Side-chain recognition between a nanobody and an ABM domain

A surface that mixes hydrocarbon with charge poses a problem for any binder: covering nonpolar groups is favorable, but stripping water from polar ones is costly unless they find new partners. The site considered here, on a eukaryotic ABM domain-containing protein, presents both kinds of group on helices, strands and loops. The binder is a nanobody (VHH). No affinity measurements support this account; structures and outcomes alike are computed predictions.

Target sequence: MVYTLTVHLYANEDPESIPRIKAKLIEASRVYKQDKETVDWIVMQDVHDPRAFTIVERFEQESSQKYHLENPYWKTFDPYVVPLLGKPMDLRRHEELDISKEVKVPA

Starting nanobody: DVQLVESGGGLVQPGGSLRLSCAYSGSIDNIWSLDWYRQAPGKERELVAGIIRHFLIGADSTNYADSVKGRFTISRDSAKNTVYLQMNSLKPEDTAVYYCNAVSLGRGGAYDYWGQGTQVTVSS

The predicted pose of the binder on its target:
């Protein structure tokens, strides 16, 4: 099953943090979406709060995360982005639900 | 700032074991790595073992110097804010002062913090 992480980032109050996080997220998406067994690596900014960003990391399976770890790009991402945040990242893990076949919704 | 306090050093015979502890405190949310280094008399300080936080996966990875692979194990107890170095099959060449190091990510880059060290002596 596709294994998906959601990561919520919130910029600190430094006015330069928003554009810096945005630019770094765009770069990261282009790098990480090319990793082996990565279905997609999506970056988004909230439509109402420009300080709020979301990453959706979609892997072919849970073990596919190893290819993300083998990519050295994290060595440049973490030290650049983490200091720009006003609070810790909120990271959650999911198995994507299979919608390829009809199901009966229980009563 | 991060404060680090090492303990567990001592005198041990070749082939023996020791477990070092490093308690960390302070501004610990942005710790990127927690490492053990050692320095023998007349030698440069060298990395022994480390734990690196991968923020985008929310997981840690470990690494070891070639000279200690298979003999030493680094581990972390996040509930106790403590990093351990389990040292087995100790040799005289493991004699050194062992230092705990934390790298924290802050404005302006990565910042190193060091403990005061704990002496390990391997001698018959």
């Amino acid at each position: 099953m596709v294994y998906t992480l959601t990561v919520h980032l919130y910029a600190n109050e430094d006015p330069e943090s928003i554009p810096r996080i945005k630019a770094k997220l765009i770069e990261a998406s282009r790098v990480y979406k090319q990793d082996k067994e990565t279905v997609d690596w999506i970056v988004m900014q909230d439509v109402h709060d420009p300080r709020a960003f979301t990453i959706v990391e979609r892997f072919e399976q849970e073990s596919s995360q190893k290819y993300h770890l083998e990519n050295p790009y994290w060595k440049t991402f973490d030290p650049y982005v983490v200091p720009l945040l006003g609070k810790p990242m909120d990271l959650r893990r999911h198995e994507e639900l299979d919608i390829s076949k009809e199901v009966k919704v229980p009563a | 700032d991060v404060q680090l306090v090492e303990s567990g050093g001592g005198l041990v015979q070749p082939g023996g074991s020791l477990r070092l502890s490093c308690a960390y405190s302070g501004s610990i949310d942005n710790i990127w790595s927690l490492d053990w280094y050692r320095q023998a008399p007349g030698k440069e300080r060298e990395l022994v073992a480390g734990i690196i936080r991968h923020f985008l996966i929310g997981a840690d990875s470990t690494n070891y110097a070639d000279s200690v692979k298979g003999r030493f194990t680094i581990s972390r107890d996040s509930a106790k804010n403590t990093v351990y170095l389990q040292m087995n099959s100790l040799k005289p060449e493991d004699t050194a002062v062992y230092y705990c190091n934390a790298v924290s990510l802050g404005r302006g880059g990565a910042y190193d913090y060091w403990g005061q060290g704990t002496q390990v002596t391997v001698s018959s």

Numbering is sequential along each chain and follows no antibody scheme. All mutations are in the binder, and each trial is compared with the template, the best design up to that point.

Trial 1. The mutation L56->F alters a CDR2 leucine that touches target Y32, W41, H68, F77 and M89. The variant is predicted to gain affinity and becomes the template. The phenylalanine keeps target F77 and M89 and exchanges the other partners for L9, I55, D78 and V81. Its broad ring probably fills this largely nonpolar pocket between strands and helix better than leucine does.

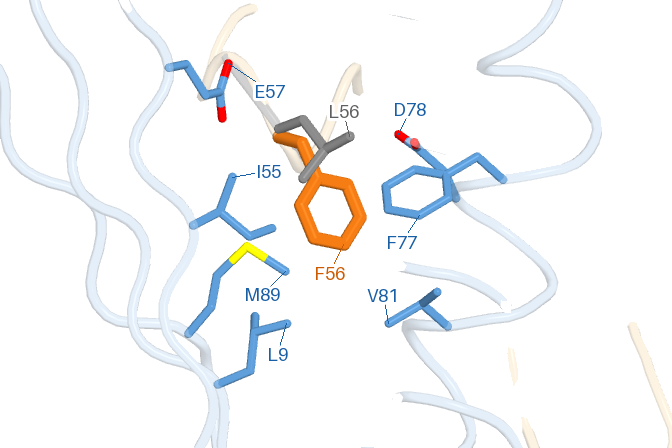
L56->F beside target L9, I55, F77, D78, V81 and M89, with the old side chain gray, the new one orange and target residues blue. Dashes in these pictures mark polar contacts in a single prediction; some don't hold up in repeat predictions, and the text doesn't count them.

Trial 2. I52->V and I57->S in CDR2 accompany L105->R in CDR3. In the template, I52 touches target W74, and L105 covers target P79, V82 and P83. I57 lies against target F59, H68 and L69, with a backbone hydrogen bond to R93. If the binder takes on these mutations, its engagement with the target is expected to be severely impaired. V52 retains W74, but S57 trades the isoleucine's contacts for hydrogen bonds to target Q65 and H68, and R105 finds no stable partner. Lost nonpolar contact at either position could be responsible.

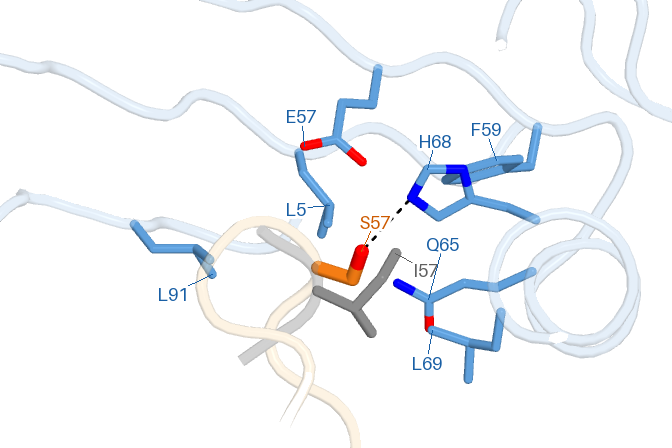
I57->S with target F59, Q65, H68 and L69.

Trial 3. F56->G removes the ring seated among target L9, I55, F77, D78, V81 and M89. The variant is predicted to bind far more weakly than the template. Glycine only grazes target V7, E57, D78 and L91. It probably leaves the pocket unfilled, and may also loosen the loop.

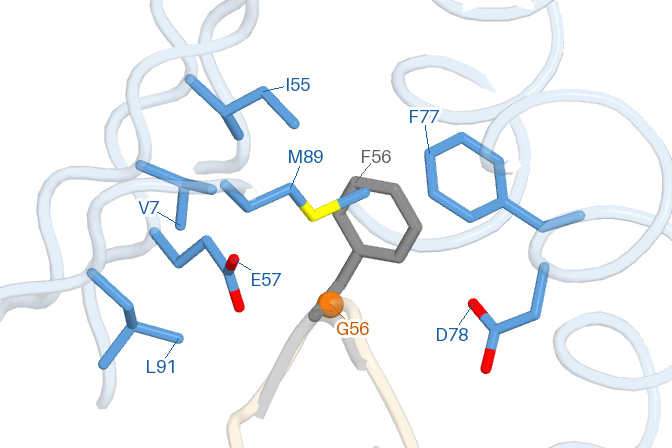
F56->G with target V7, I55, E57, F77, D78, M89 and L91.

Trial 4. R53->L, F55->Y and L105->F are made together. In CDR2, R53 brushes target W74 and D78, while F55 contacts target D78, V82 and M89 and hydrogen-bonds to D78 through its backbone. L105 covers target P79, V82 and P83. The variant is predicted to lose much of its affinity. Y55 keeps the hydrogen bond but loses the close fit against D78, F105 loses V82, and L53 remains peripheral. These modest shifts do not readily explain so large a decline, and no single mutation can be blamed.

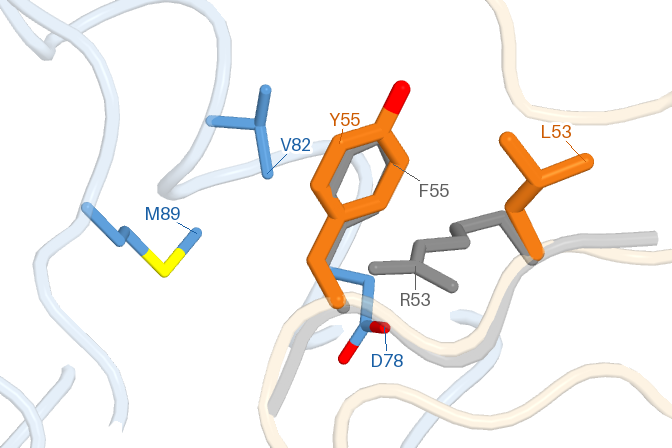
F55->Y and R53->L with target D78, V82 and M89.

Trial 5. I57->M and G58->D in CDR2 join R107->G in CDR3. I57 rests on target F59, H68 and L69, whereas G58 only skims target L91 and R93, and R107 skims target D14 and P83. With these mutations, modelled engagement is impaired. M57 keeps the old contacts and adds target L5 and Q65, D58 meets L91, and G107 stays marginal. A carboxylate against leucine may be costly, as may the loss of arginine near D14; added contacts need not be favorable ones.

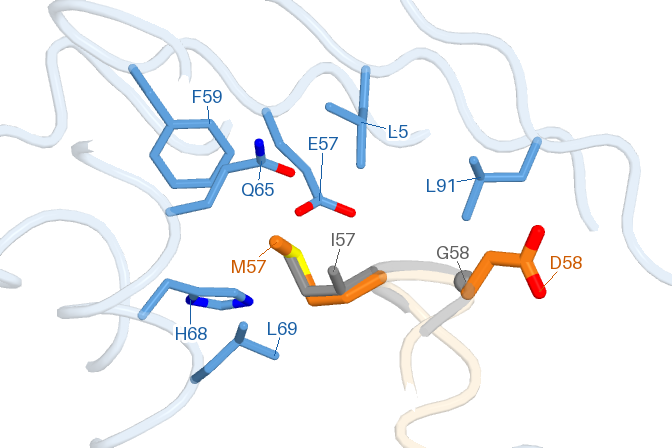
I57->M and G58->D with target L5, F59, Q65, H68, L69 and L91.

Trial 6. H54->D replaces a CDR2 histidine lying against target L69 and W74. The variant is expected to bind on par with the template, and it is not adopted. Aspartate retains both contacts and hydrogen-bonds to target H68, but sits near the like charge of target D78. The bond and the repulsion may roughly cancel.

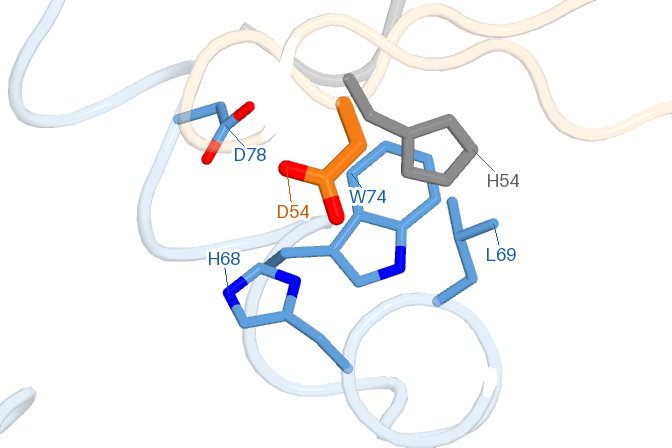
H54->D with target H68, L69, W74 and D78.

Trial 7. D29->W changes a CDR1 aspartate that makes only glancing contact with target P88. The variant is expected to gain affinity and becomes the template. Tryptophan spreads over target L85, K87 and P88, although binder N30 loses contact with target V82. The indole probably gains by covering loop hydrocarbon, perhaps including the lysine's methylene groups, that aspartate leaves exposed.

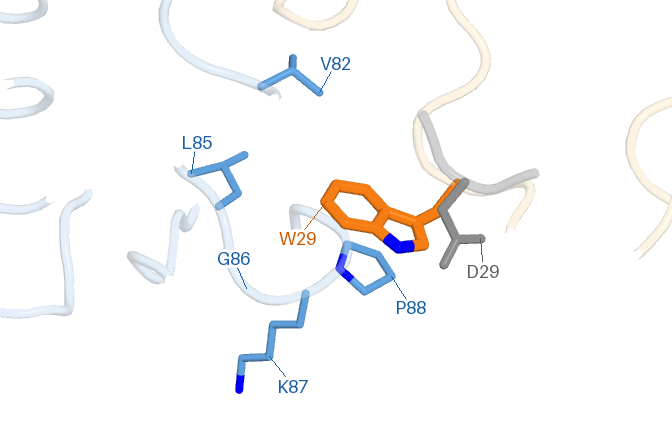
D29->W with target V82, L85, K87 and P88.

Trial 8. F56->N puts an amide in place of the ring that contacts target L9, I55, F77, D78, V81 and M89. If the binder takes on this mutation, its engagement is predicted to be impaired. Asparagine hydrogen-bonds to target E57 and H68 but keeps only F77 of the former partners. These bonds may explain why the predicted penalty is milder than with glycine, yet they apparently cannot replace nonpolar burial.

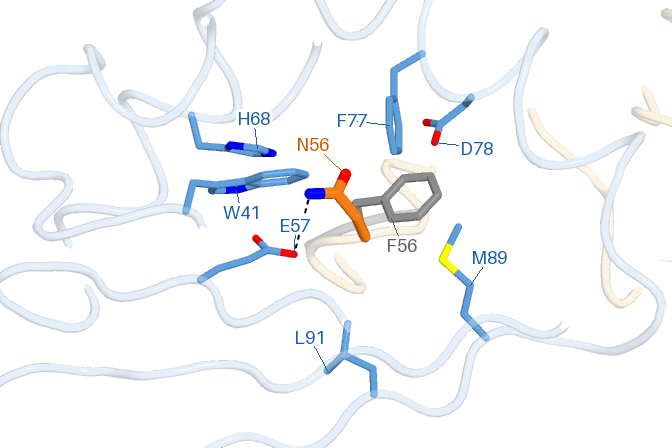
F56->N with target E57, H68, F77, D78 and M89.

Trial 9. I52->T shortens the side chain that touches target W74 and gives it a hydroxyl. The variant shows computed binding on par with the template, and the template stands. Threonine still reaches W74, which suggests that a smaller branched residue suffices here.

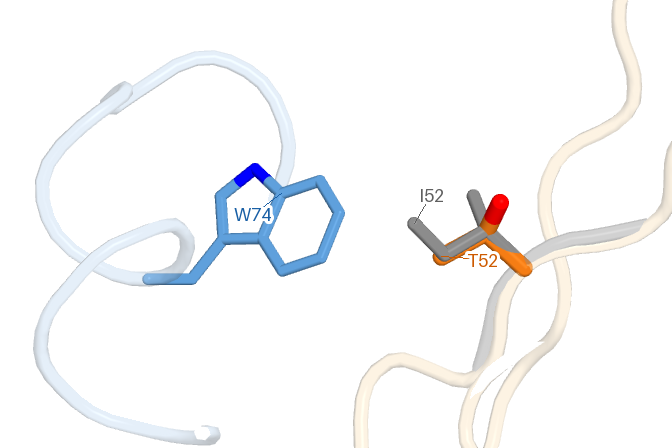
I52->T with target W74.

Trial 10. W29->D, H54->S and R107->F are combined. In the template, W29 covers target L85, K87 and P88, H54 touches target L69 and W74, and R107 forms a salt bridge with target D14. The variant is predicted to lose affinity heavily. D29 returns to grazing P88, S54 loses L69, and F107 touches D14 without the ion pair. Undoing the gain of trial 7 probably contributes, but the share of each mutation is unresolved.

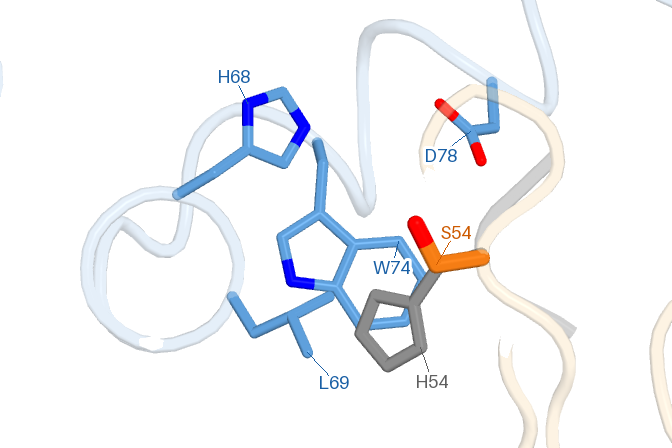
H54->S with target H68, L69, W74 and D78.

Trial 11. W32->I replaces a CDR1 tryptophan resting on target W74 and P79. With this mutation, engagement is expected to be preserved, and the template is unchanged. Isoleucine makes only faint contact with P79, so the indole's contacts seem to contribute little on balance.

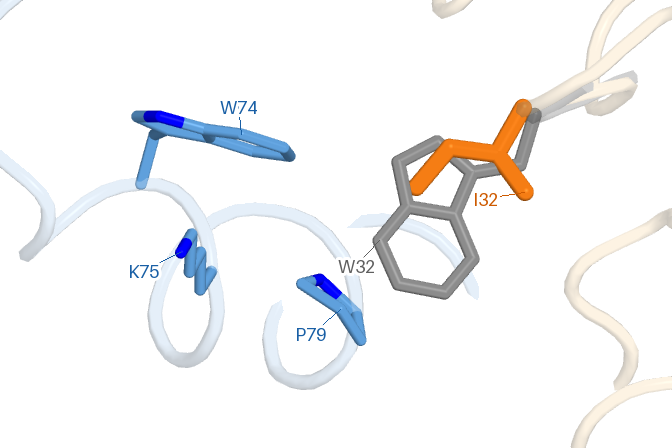
W32->I with target W74, K75 and P79.

Trial 12. I52->T and H54->V are paired with G106->A in CDR3. I52 touches target W74, H54 touches target L69 and W74, and G106 lies at the fringe of target P83. The variant is predicted to bind more strongly than the template, and all three mutations are carried forward. Each new residue keeps its predecessor's partners. Nearby, binder F56 gains target V7, binder I57 gains target L5 but loses Q65, and binder W32 shifts from target W74 to K75. CDR2 may be settling more snugly against the strands. Since I52->T alone is neutral, the gain probably involves V54, A106 or the combination.

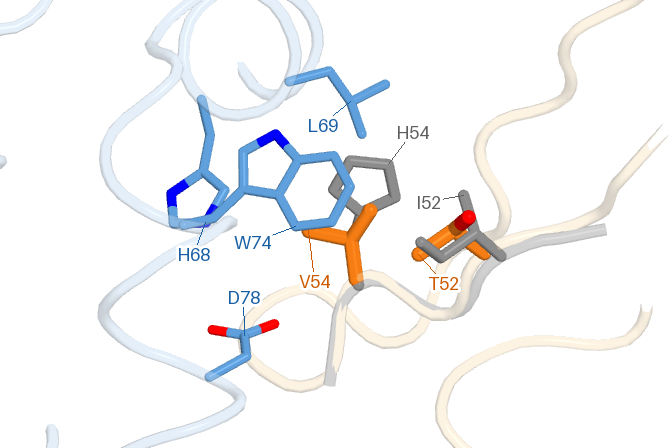
H54->V and I52->T with target H68, L69, W74 and D78.

Trial 13. W29->Y, V54->I and F56->L are introduced together. W29 now covers target K87 and P88, V54 meets target L69 and W74, and F56 occupies its pocket from target V7 and L9 to V81 and M89. The variant is expected to lose affinity sharply. I54 keeps both partners, but Y29 makes no lasting contact, L56 reaches only target W41, I55 and F77, and binder G58 loses a backbone hydrogen bond to target R93. Giving up the two rings favored earlier is a plausible cause, though neither is isolated here.

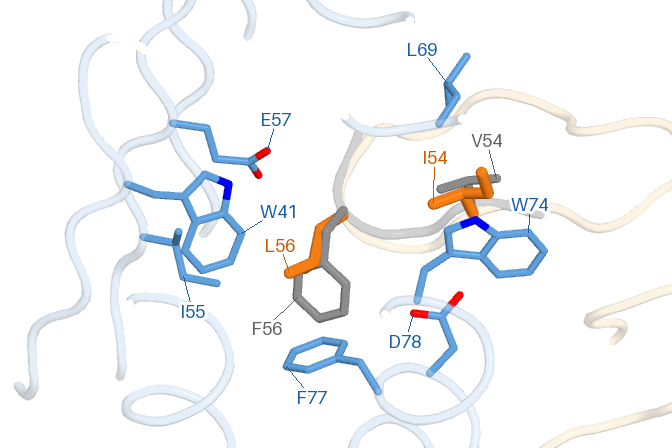
F56->L and V54->I with target W41, I55, L69, W74 and F77.

Trial 14. I57->T alters the residue that contacts target L5, F59, H68 and L69 and hydrogen-bonds through its backbone to target R93. If the binder takes on this mutation, its modelled engagement is impaired. Threonine keeps H68, L69 and the hydrogen bond but loses L5 and F59. The substitution tolerated at position 52 is costly here, probably because these strand residues call for a longer nonpolar side chain.

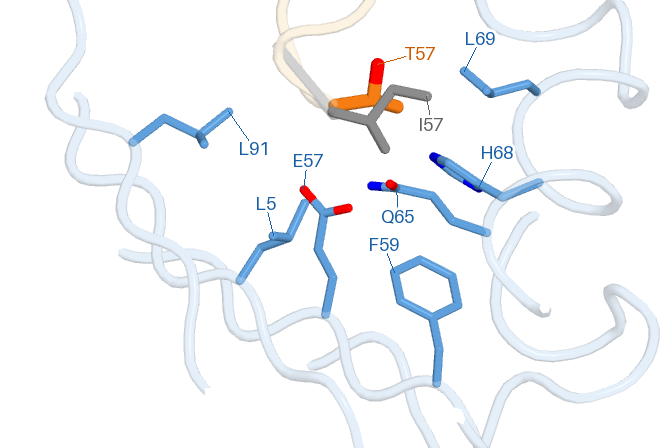
I57->T with target L5, F59, H68 and L69.

Trial 15. W29->L, F56->M and A106->M form the set. W29 lies over target K87 and P88, F56 fills the pocket that includes target V7, L9, I55 and V81, and A106 skims target P83. The variant is expected to show weaker binding than the template. L29 has no persistent partner, M56 touches only target W41, F77 and M89, and M106 stays marginal. Although the effects cannot be separated, nonpolar character alone seems a poor substitute for the size and shape of the rings.

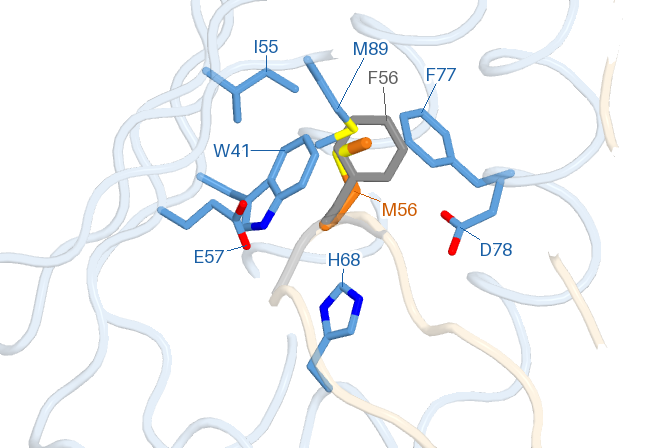
F56->M with target W41, I55, F77 and M89.

Trial 16. G58->M adds a side chain where the binder's backbone hydrogen-bonds to target R93. The variant is predicted to keep its affinity and is not adopted. Methionine preserves the bond and reaches target M89 and L91. The cost of ordering a flexible chain may offset the added contact.

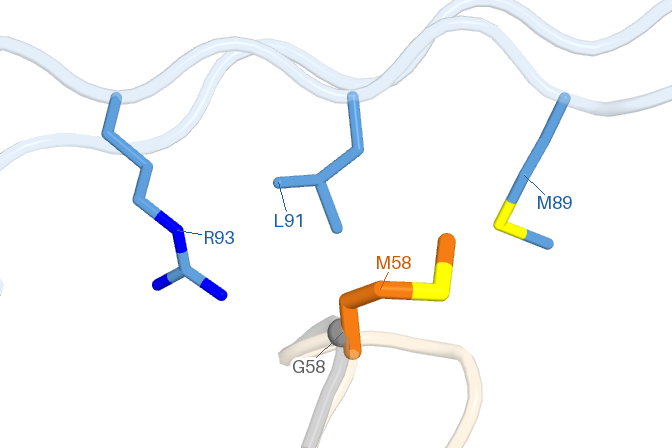
G58->M with target M89, L91 and R93.

The best design is the template from trial 12, which carries D29->W, I52->T, H54->V, L56->F and G106->A. Its modelled interface is a confident one, and it is predicted to bind far better than the starting nanobody.

Final nanobody: DVQLVESGGGLVQPGGSLRLSCAYSGSIWNIWSLDWYRQAPGKERELVAGITRVFFIGADSTNYADSVKGRFTISRDSAKNTVYLQMNSLKPEDTAVYYCNAVSLARGGAYDYWGQGTQVTVSS

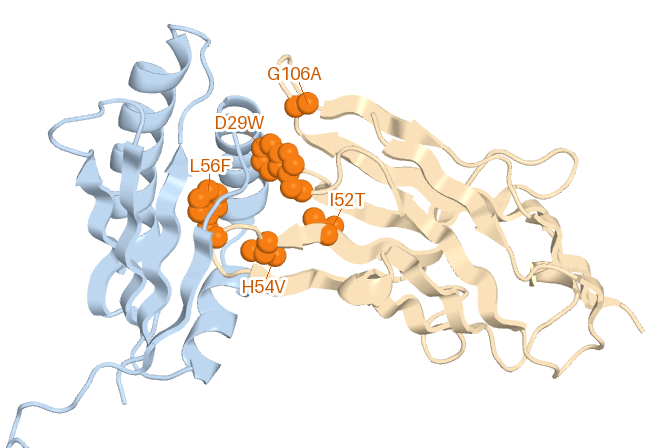
The whole final complex, with the target pale blue, the binder pale orange and side chains that differ from the start shown as orange spheres.

For this target, the predictions favor an interface centered on CDR2. Binder position 56 does best with phenylalanine, filling the pocket formed by target V7, L9, I55, F77, V81 and M89. Position 57 favors isoleucine, long enough to reach target L5 and F59. In CDR1, tryptophan at 29 covers target K87 and P88. The backbone hydrogen bonds from binder F55 to target D78, and from binder I57 and G58 to target R93, appear worth preserving. So do binder F55 and L105 around target V82 and binder R107 beside target D14, although these are changed only in combinations.

Binder positions 52 and 54, beside target W74, accept compact branched residues, and 32 and 58 each tolerate a quite different side chain without predicted gain. The predictions argue against emptying the pocket at 56, shortening the side chain at 57, giving up the indole at 29, or trading well-fitted nonpolar contact for hydrogen bonds.